What a nanobody needs to fit a DUF1798 protein

The target is a DUF1798 domain-containing protein from Bacillaceae: MKDYKELLQLTQKLLSYVDTLSLKYIQVRETGESGDFFGEVKPFADEVKEVNDEWKKQAYEWIKDVGPKNLYHQQIDSASEHIETISVQAFFPNTSRSRFNDVVASAKFILTSIIHEIEGESLK

The starting binder is a nanobody, numbered sequentially like the target: EVQLVESGGGLVQAGGSLRLSCAASGSVSRVRLRGWYRQAPGKQRVVVASISSDGNTYYSNSVKGRFTISRDNAKNTVYLQMNSLKPEDTAVYYCWLWFFSGDFYWGQGTQVTVSS

Computed backbone of the complex, before any changes:
């Protein structure tokens, strides 16, 4: 039986990235400057993408294996896409605050739902 | 494979304008971000403008209000309209594409020289 510990760790890692991007967005809005694209922005976005792609692969497998209630393939697609979006948009001073916050909240909801489902299953 | 060809560079007097074009050959589906960077002799590469797939733009502080990035998706082309040019804008300008796959491409560049 799979214990999905790696998926849990990846999901927690993505949640920490989303928090980091939220803080970066606040800094970018305050200064109007994103920082060094080649030295900072792209390398961080590439790091996020690597974790996001592996997370998506394992989350699909988890849904197929377990069939969790109210979590579907489409929510995984949406969360993955939102994470890709904010990993770049956080560095644009003209990104709408309302839109950015909505995308963050949507991604965090799916990520925390998966954490709760995995932790609930391991207790039972 | 994608190839990028920049054009529109040249010599211009300070206060003048140039419009750079960047035509892409090959597939440009799932482009995350595309834009322009410049590099002057002995200086590091600096992104001056970028545009995302949903239309968000970014400009460096040195070019805000003077440069405008735009795209024509039907022609796979990105443009940089450069107005109120200054001698410090003198550089080789490169267009680039960054795909959601992580792939990153740039062209051979076009020289822009602004004389006082």
């Amino acid at each position: 039986m799979k214990d999905y510990k790696e998926l849990l760790q990846l999901t927690q890692k993505l949640l920490s990235y989303v928090d980091t991007l939220s803080l970066k967005y606040i800094q970018v809005r305050e200064t109007g400057e994103s920082g060094d694209f080649f030295g900072e922005v792209k390398p961080f976005a590439d790091e996020v993408k690597e974790v996001n792609d592996e997370w998506k692969k394992q989350a699909y497998e988890w849904i197929k294996d377990v069939g969790p209630k109210n979590l579907y393939h489409q929510q995984i697609d949406s969360a993955s896409e939102h994470i890709e979006t904010i990993s770049v948009q956080a560095f644009f001073p003209n990104t709408s605050r309302s839109r950015f916050n909505d995308v963050v909240a949507s991604a965090k909801f799916i990520l925390t739902s998966i954490i709760h489902e995995i932790e609930g299953e391991s207790l039972k | 494979e994608v190839q990028l060809v920049e054009s529109g560079g040249g010599l211009v007097q300070a206060g003048g304008s140039l419009r750079l074009s960047c035509a892409a050959s090959g597939s440009v589906s799932r482009v995350r971000l595309r834009g322009w960077y410049r590099q002057a002799p002995g200086k590091q590469r600096v992104v001056v403008a970028s545009i995302s797939s949903d239309g968000n733009t970014y400009y460096s502080n040195s070019v805000k209000g003077r440069f405008t990035i735009s795209r024509d998706n039907a022609k796979n082309t990105v443009y940089l309209q450069m107005n109120s040019l200054k001698p410090e804008d003198t550089a080789v300008y490169y267009c680039w594409l960054w795909f959601f796959s992580g792939d990153f491409y740039w062209g051979q560049g076009t020289q822009v020289t602004v004389s006082s």

Nothing here is measured in a laboratory: all structures and outcomes are computed predictions.

What happens if the binder swaps arginine 32 to leucine and tryptophan 98 to tyrosine? Arg32, in the CDR1 loop, rests on the target's Val88, while Trp98, in CDR3, lies against target Phe37, Lys42, Ala45 and Val88. The variant ranks far lower than the starting design, which remains the incumbent, the best so far. It has no reliable placement on the target. Smaller side chains may leave this helical surface poorly covered, but the round cannot separate the two swaps.

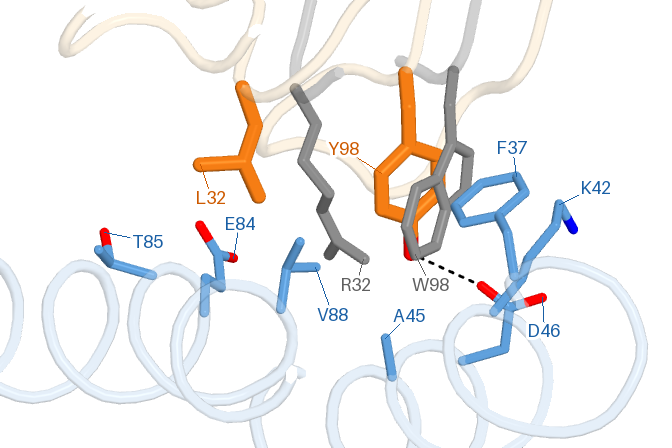
Tryptophan 98 to tyrosine and arginine 32 to leucine, with old side chains gray, new ones orange and target residues, including Phe37, Lys42 and Val88, blue. In every panel, a dashed line is a polar contact in that particular model; the text counts only contacts that most of the models share.

How does the binder fare with tyrosine 58 to glutamine and serine 101 to tryptophan? Tyr58, in CDR2, sits against the target's Ser34 and Phe92, and Ser101, in CDR3, only grazes target Lys49. This pair ranks lower. Gln58 keeps the old partners, hydrogen bonds to Ser34 and reaches target Pro93, while Trp101 still only grazes Lys49. Elsewhere, binder Asp54 loses its hydrogen bond to target Gln89, and binder Phe100 leaves target Glu84. Those losses may outweigh the local gains.

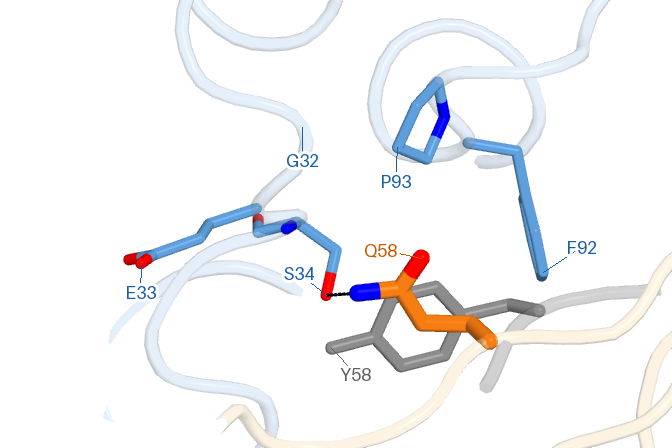
Tyrosine 58 to glutamine, beside target Ser34, Phe92 and Pro93.

What does tryptophan 98 to leucine do alone, replacing the binder ring that spans target Phe37, Lys42, Ala45 and Val88? The design ranks far lower, and its position on the target becomes uncertain. Leucine is hydrophobic too, so the site probably needs more than a greasy side chain, perhaps the breadth of tryptophan's flat double ring.

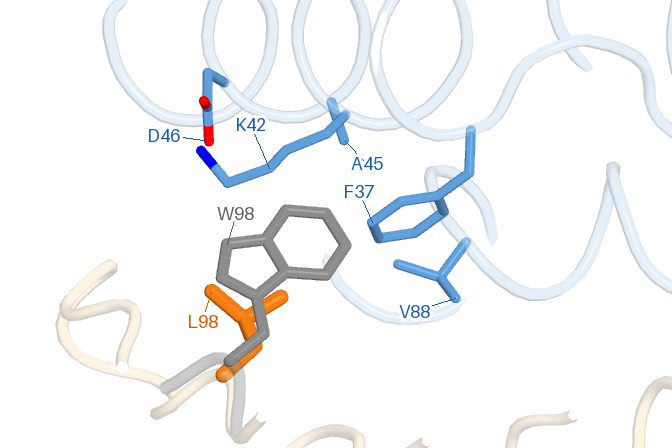
Tryptophan 98 to leucine, laid onto the earlier design's pose near target Phe37, Lys42 and Ala45.

What if the binder gains negative charge through asparagine 56 to aspartate and serine 101 to glutamate? Asn56, in CDR2, leans on the target's Phe92, and Ser101 is at the fringe of target Lys49. The ranking is about level, and the incumbent stays. Asp56 gives up Phe92 and just brushes target Arg99, Glu101 just brushes Lys49, and binder Asp54 loses its hydrogen bond to target Gln89. Neither acid forms a salt bridge, and the lost contacts seem to matter little here.

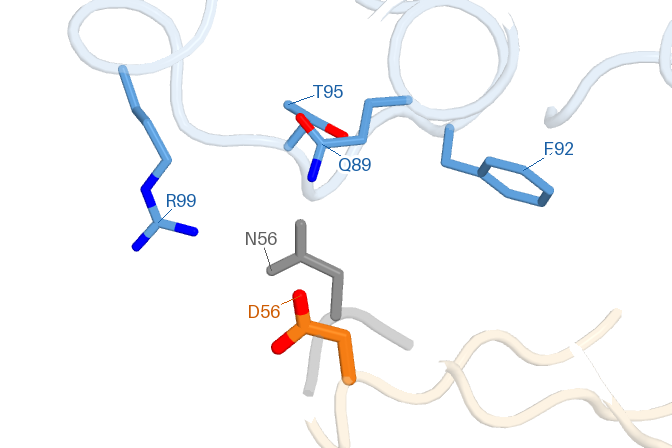
Asparagine 56 to aspartate, with target Gln89, Phe92 and Arg99.

Where does phenylalanine 104 to alanine leave the binder? This CDR3 ring nestles against the target's Phe37, Phe38 and Lys42. Without it, the design ranks far lower. Ala104 retains only a faint touch on Lys42. A methyl group cannot cover the target's neighbouring aromatic rings, and burying them probably supplies much of the predicted binding strength.

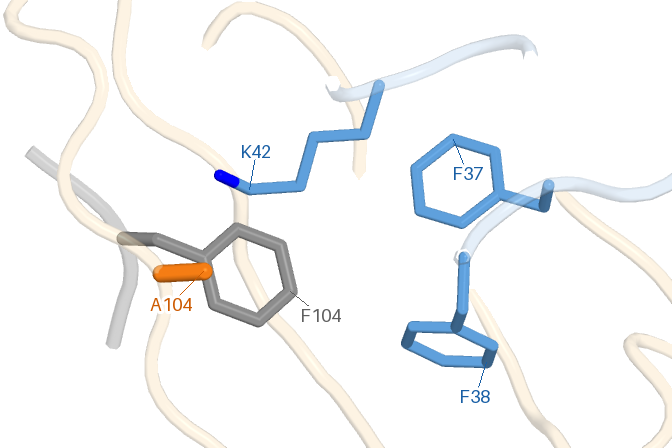
Phenylalanine 104 to alanine, facing target Phe37, Phe38 and Lys42.

What comes of leucine 33 to threonine with serine 50 to glutamine? The binder's Leu33, in CDR1, contacts target Phe37 and Phe92, while its Ser50, in CDR2, hardly reaches Phe92. The result ranks higher and becomes the incumbent, so both swaps carry forward. Thr33 keeps only Phe92, but binder Gln50 and Ser52 now press on that ring too. Binder Phe100 gains target Val88, and binder Val47 leaves target Phe38. A fuller enclosure of Phe92, helped by glutamine's length, may explain the gain, though neither swap can be credited alone.

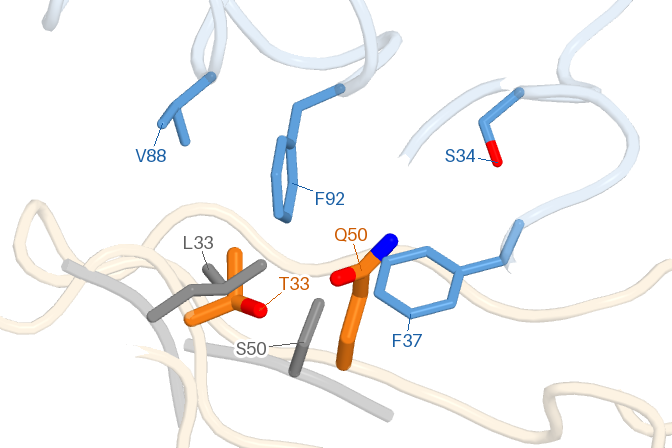
Leucine 33 to threonine and serine 50 to glutamine, with target Phe37, Val88 and Phe92.

How does this incumbent respond to isoleucine 51 to glycine and tryptophan 98 to arginine? Ile51, in CDR2, skims the target's Phe92, and Trp98 covers target Phe37, Lys42 and Ala45. The variant ranks far lower, with no dependable arrangement of the complex. Arginine would bring positive charge near Lys42, and glycine may loosen the binder's backbone. Either could be responsible.

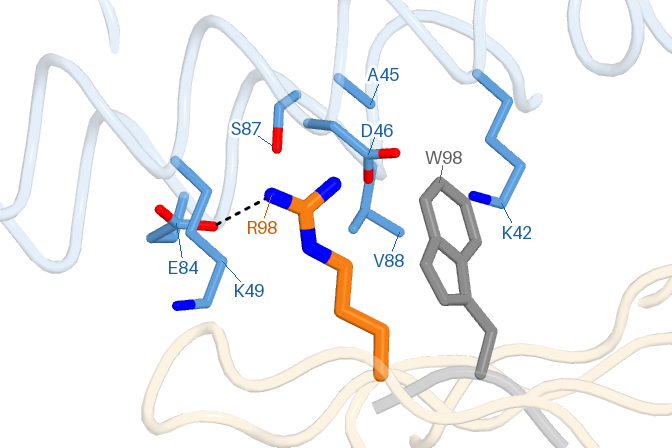
Tryptophan 98 to arginine, among target Lys42, Ala45 and Asp46.

What about tyrosine 58 to histidine with serine 101 to glycine? In the incumbent, Tyr58 hydrogen bonds to the target's Glu33 and lies along Glu33, Ser34, Phe92 and Pro93, whereas binder Ser101 scarcely meets target Lys49. Together the swaps rank far lower, and the model cannot place the binder with confidence. Histidine's shorter ring may fail to bridge these target loops, although a more flexible CDR3 could also contribute.

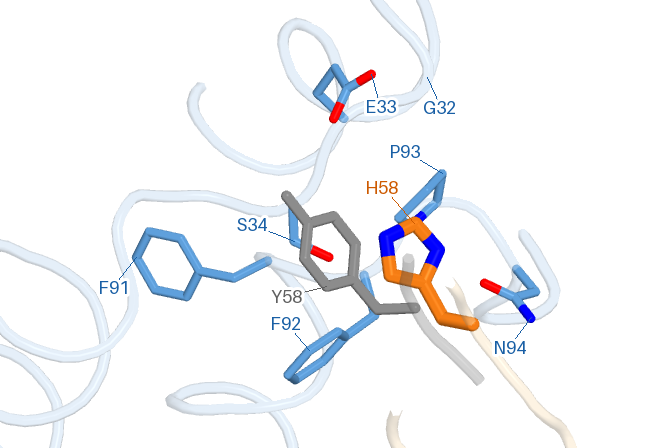
Tyrosine 58 to histidine, near target Glu33, Ser34 and Phe92.

What follows from asparagine 56 to phenylalanine, at a binder position that rests on the target's Phe92? This design ranks higher and takes over as incumbent. Phe56 spreads across target Gln89, Phe92, Asn94 and Thr95, and binder Thr57 gains a hydrogen bond to Asn94. Binder Arg32 trades a salt bridge with target Asp46 for a hydrogen bond to target Ser87. The ring probably fills space that asparagine leaves open, since even polar residues offer surfaces to pack against.

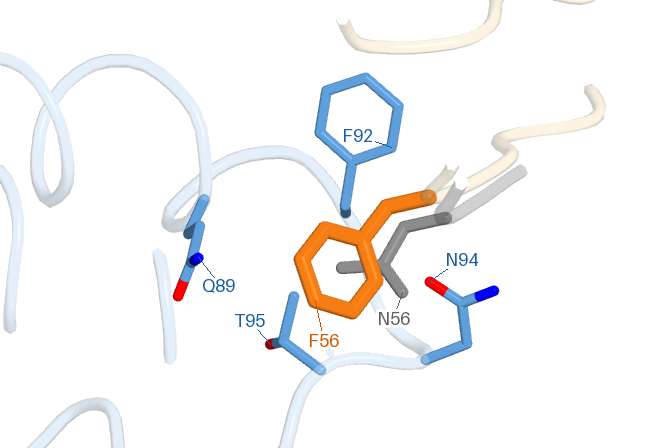
Asparagine 56 to phenylalanine, with target Gln89, Phe92, Asn94 and Thr95.

How does tyrosine 58 to valine compare? The binder's tyrosine now touches target Glu33, Ser34 and Phe92, with hydrogen bonds to Glu33 and the Ser34 backbone. Valine ranks lower. It contacts target Ser34, Phe92 and Pro93 but makes neither bond. Nearby, binder Phe56 slips off target Gln89 and binder Thr57 loses its bond to target Asn94. A looser CDR2 fit seems the likely cost, which gains elsewhere, such as binder Val47 returning to target Phe38, do not repay.

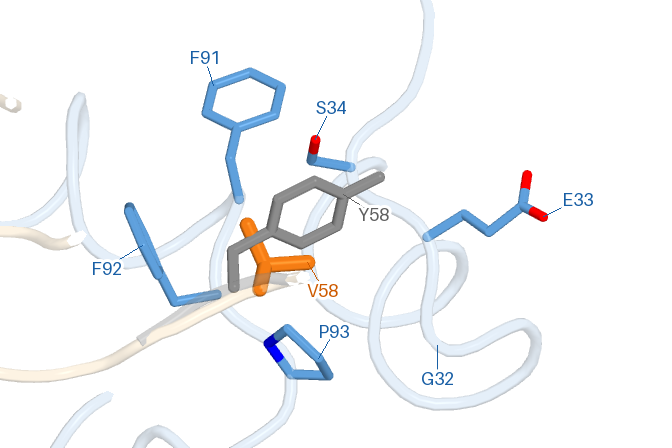
Tyrosine 58 to valine, beside target Glu33, Ser34, Phe92 and Pro93.

And phenylalanine 56 to isoleucine, where the binder's ring covers target Gln89, Phe92, Asn94 and Thr95? The swap ranks lower. Ile56 holds only Phe92 and Asn94, binder Thr57 loses its hydrogen bond, and binder Arg32 shifts from target Ser87 back to Asp46. This suggests that phenylalanine's reach and flat shape matter beyond its hydrophobicity.

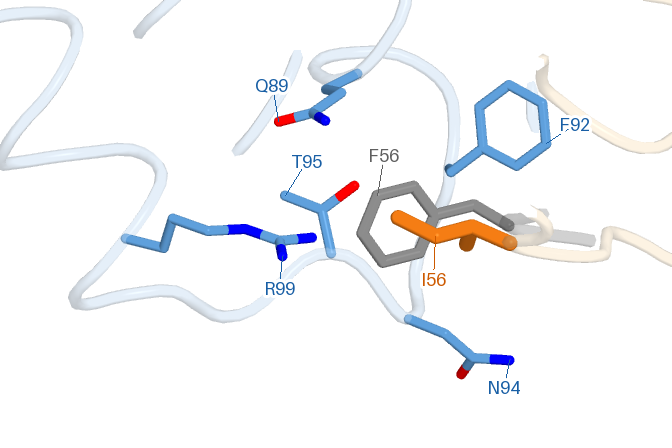
Phenylalanine 56 to isoleucine, near target Gln89, Phe92, Asn94 and Thr95.

What is the effect of isoleucine 51 to tyrosine, given that this binder residue only skims the target's Phe92? The design ranks far lower. Tyr51 finds no lasting target contact, and binder Arg32, Phe56 and Thr57 lose their respective links to target Ser87, Gln89 and Asn94. Position 51 usually points into a nanobody's core, so a bulky replacement may distort the loops from within.

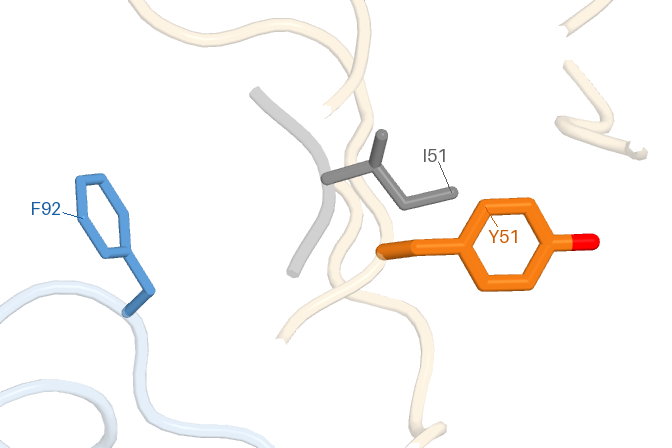
Isoleucine 51 to tyrosine, shown with target Phe92.

What happens when arginine 30 to tyrosine accompanies phenylalanine 104 to glycine? The binder's Arg30, in CDR1, forms a salt bridge with target Glu84, and its Phe104 sits on target Phe37, Phe38 and Lys42. This combination ranks far lower and yields no trustworthy bound structure. Judging by the alanine round, losing the ring at 104 could be enough, so the cost of changing Arg30 stays unknown.

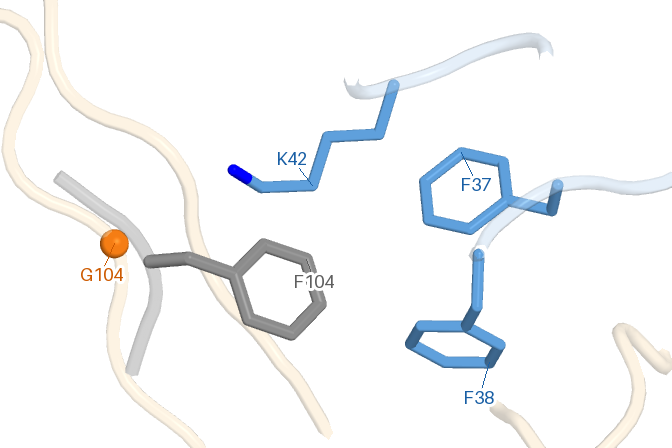
Phenylalanine 104 to glycine, overlaid on the earlier design's pose with target Phe37, Phe38 and Lys42.

How do arginine 30 to histidine and isoleucine 51 to arginine work together? They replace the binder's salt bridge to target Glu84 and its glancing contact with target Phe92. Against the incumbent, they rank far lower. Neither new residue touches the target consistently, and binder Arg32 loses its hydrogen bond to target Ser87. Histidine, shorter and mostly uncharged, is a poor partner for glutamate, but a charge at the probably buried position 51 might explain the drop by itself.

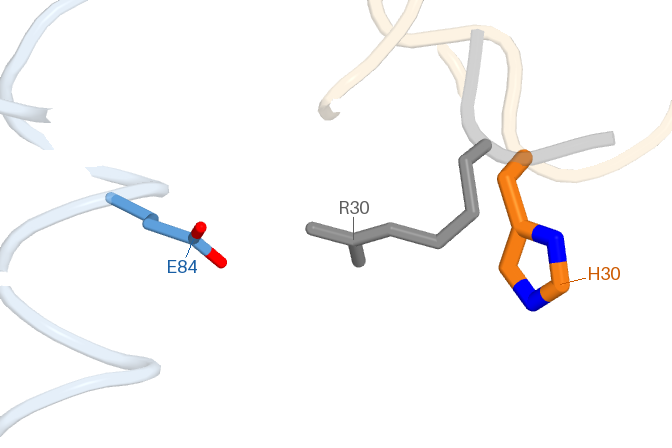
Arginine 30 to histidine, shown with target Glu84.

What if the swaps are tyrosine 59 to aspartate and tryptophan 98 to glutamate? The binder's Tyr59, in CDR2, lightly brushes target Gly32. Its Trp98 lies on target Phe37, Lys42 and Ala45 and hydrogen bonds to target Asp46. The variant ranks far lower, and no convincing docked position emerges. Glutamate removes the ring and would set a negative charge near Asp46, a plausible cause, though Asp59 may share the blame.

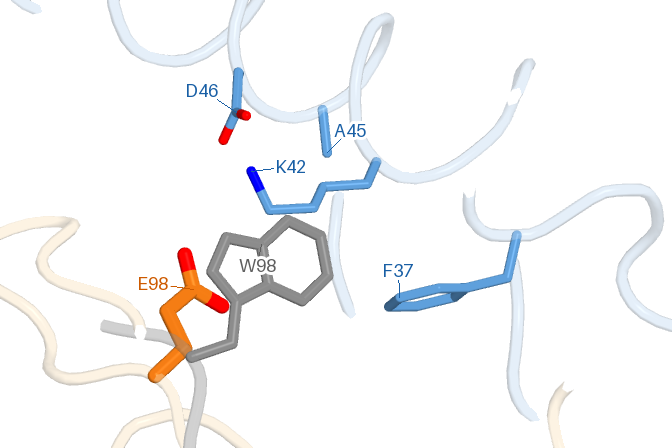
Tryptophan 98 to glutamate, placed on the earlier design's pose beside target Phe37, Lys42 and Asp46.

Where do phenylalanine 56 to histidine and phenylalanine 100 to aspartate take the design? Binder Phe56 covers target Gln89, Phe92, Asn94 and Thr95, while binder Phe100, in CDR3, rests on target Glu84 and Val88. The pair ranks far lower, leaving the complex too uncertain to read contacts from. Aspartate could repel Glu84 and uncover Val88, and histidine offers a smaller, more polar ring. Their shares cannot be told apart.

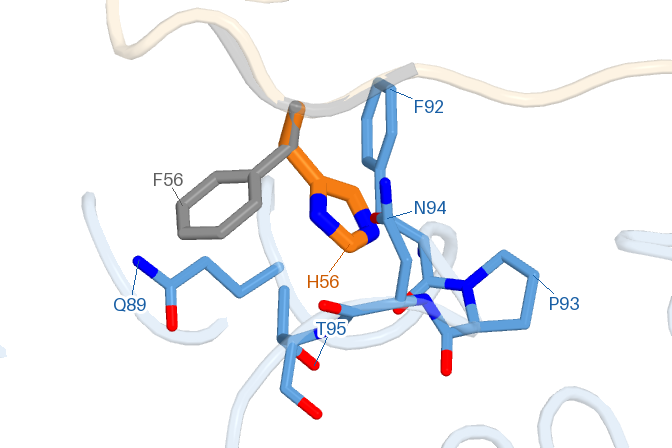
Phenylalanine 56 to histidine, laid onto the earlier design's pose near target Gln89, Phe92 and Asn94.

What does arginine 32 to asparagine do? This binder arginine hydrogen bonds to the target's Ser87 and lies against its Val88. With asparagine, the design ranks far lower and cannot be reliably positioned. Arginine's long carbon stem and charged tip probably serve together, one for packing and the other for polar partners. Asparagine lacks that combination, as does the leucine tried earlier.

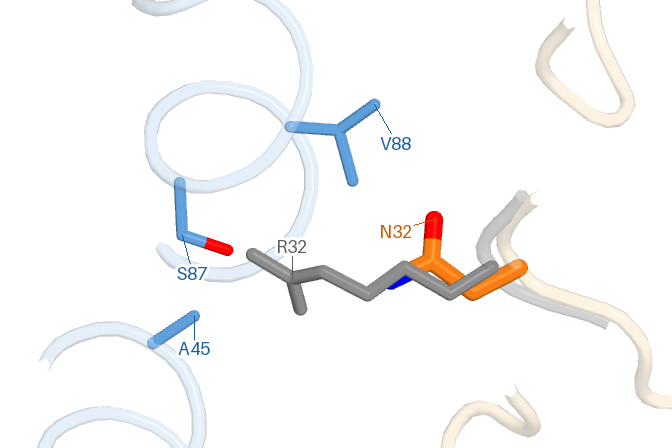
Arginine 32 to asparagine, overlaid on the earlier design's pose with target Ala45, Ser87 and Val88.

How does the binder take isoleucine 51 to glutamate, at a residue in only marginal contact with the target's Phe92? It ranks far lower. Glu51 keeps that marginal contact. Binder Arg32 and Asn61 lose hydrogen bonds to target Ser87 and the Thr31 backbone, while binder Asp54 gains one to target Gln89. These shifts hardly explain so large a drop, which again suggests that isoleucine supports the binder's own fold.

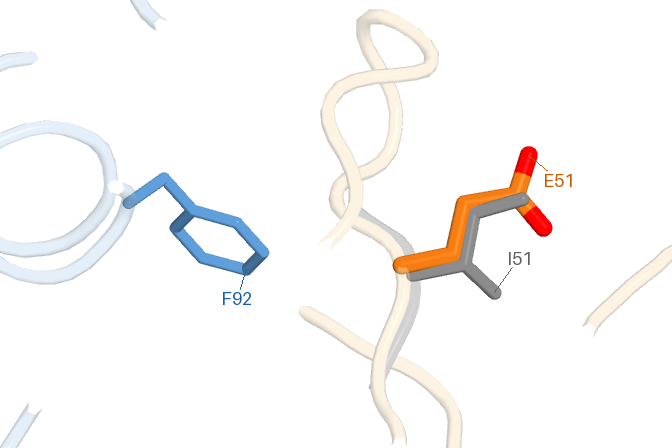
Isoleucine 51 to glutamate, shown with target Phe92.

What results from tyrosine 58 to phenylalanine with serine 101 to glutamine? Binder Tyr58 touches target Glu33, Ser34 and Phe92 and hydrogen bonds to Glu33 and the Ser34 backbone, while binder Ser101 grazes target Lys49. This variant ranks far lower. Phe58 keeps the packing and adds target Pro93 but makes neither bond, and Gln101 still only grazes Lys49. Binder Phe56 leaves target Gln89, and binder Arg32 moves from target Ser87 to Asp46. The missing hydroxyl probably matters, yet valine loses the same bonds at less cost, so Gln101 may contribute.

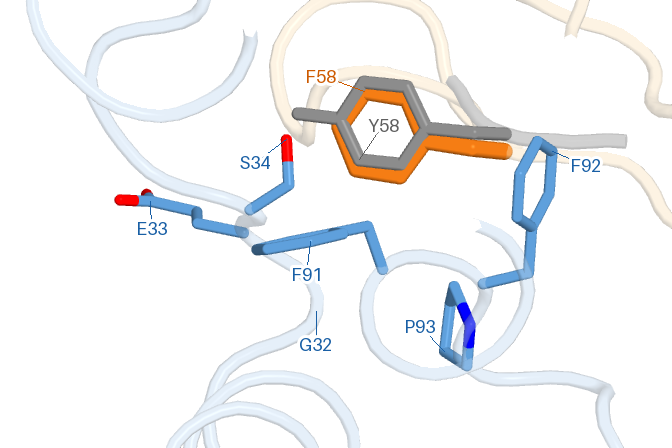
Tyrosine 58 to phenylalanine, beside target Glu33, Ser34, Phe92 and Pro93.

The best design overall carries leucine 33 to threonine, serine 50 to glutamine and asparagine 56 to phenylalanine. It ranks far higher than the start, and its interface is predicted with confidence.

Its sequence is: EVQLVESGGGLVQAGGSLRLSCAASGSVSRVRTRGWYRQAPGKQRVVVAQISSDGFTYYSNSVKGRFTISRDNAKNTVYLQMNSLKPEDTAVYYCWLWFFSGDFYWGQGTQVTVSS

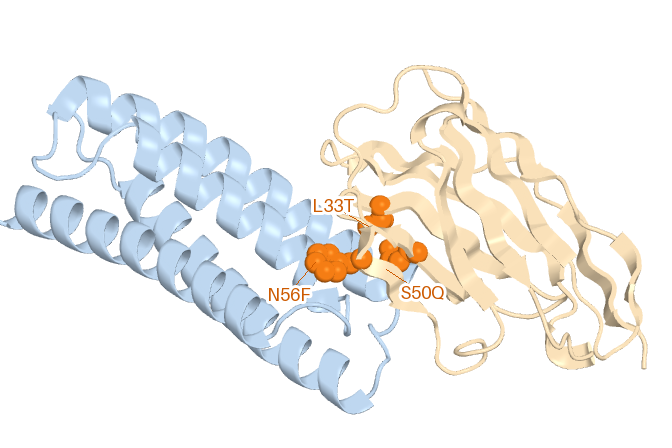
The whole final complex, with the target pale blue, the binder pale orange and the side chains that differ from the start as orange spheres.

On this target's helices, the predictions favor large aromatic side chains. Binder Trp98 covers target Phe37, Lys42 and Ala45, and binder Phe104 covers target Phe37, Phe38 and Lys42. Shrinking either alone is very costly. Binder Trp96 and the framework residues Tyr37, Arg45 and Val47 complete the cover over Phe37 and Phe38. A long arginine at binder position 32 is favored beside target Ser87 and Val88. Binder Arg30 and Phe100 meet target Glu84 and seem worth keeping, though neither is changed in isolation.

On the target's loops, the predictions favor surrounding Phe92, with binder Thr33 and Gln50 as a pair and a broad phenylalanine ring at 56. At binder position 58 they favor tyrosine, which both packs and hydrogen bonds at target Glu33 and Ser34.

They argue against smaller or charged replacements for the binder's aromatic anchors, and against disturbing its Ile51, which appears to matter despite scarcely meeting the target. Swaps at binder position 101, always made alongside another, show no sign of earning a firm contact with target Lys49.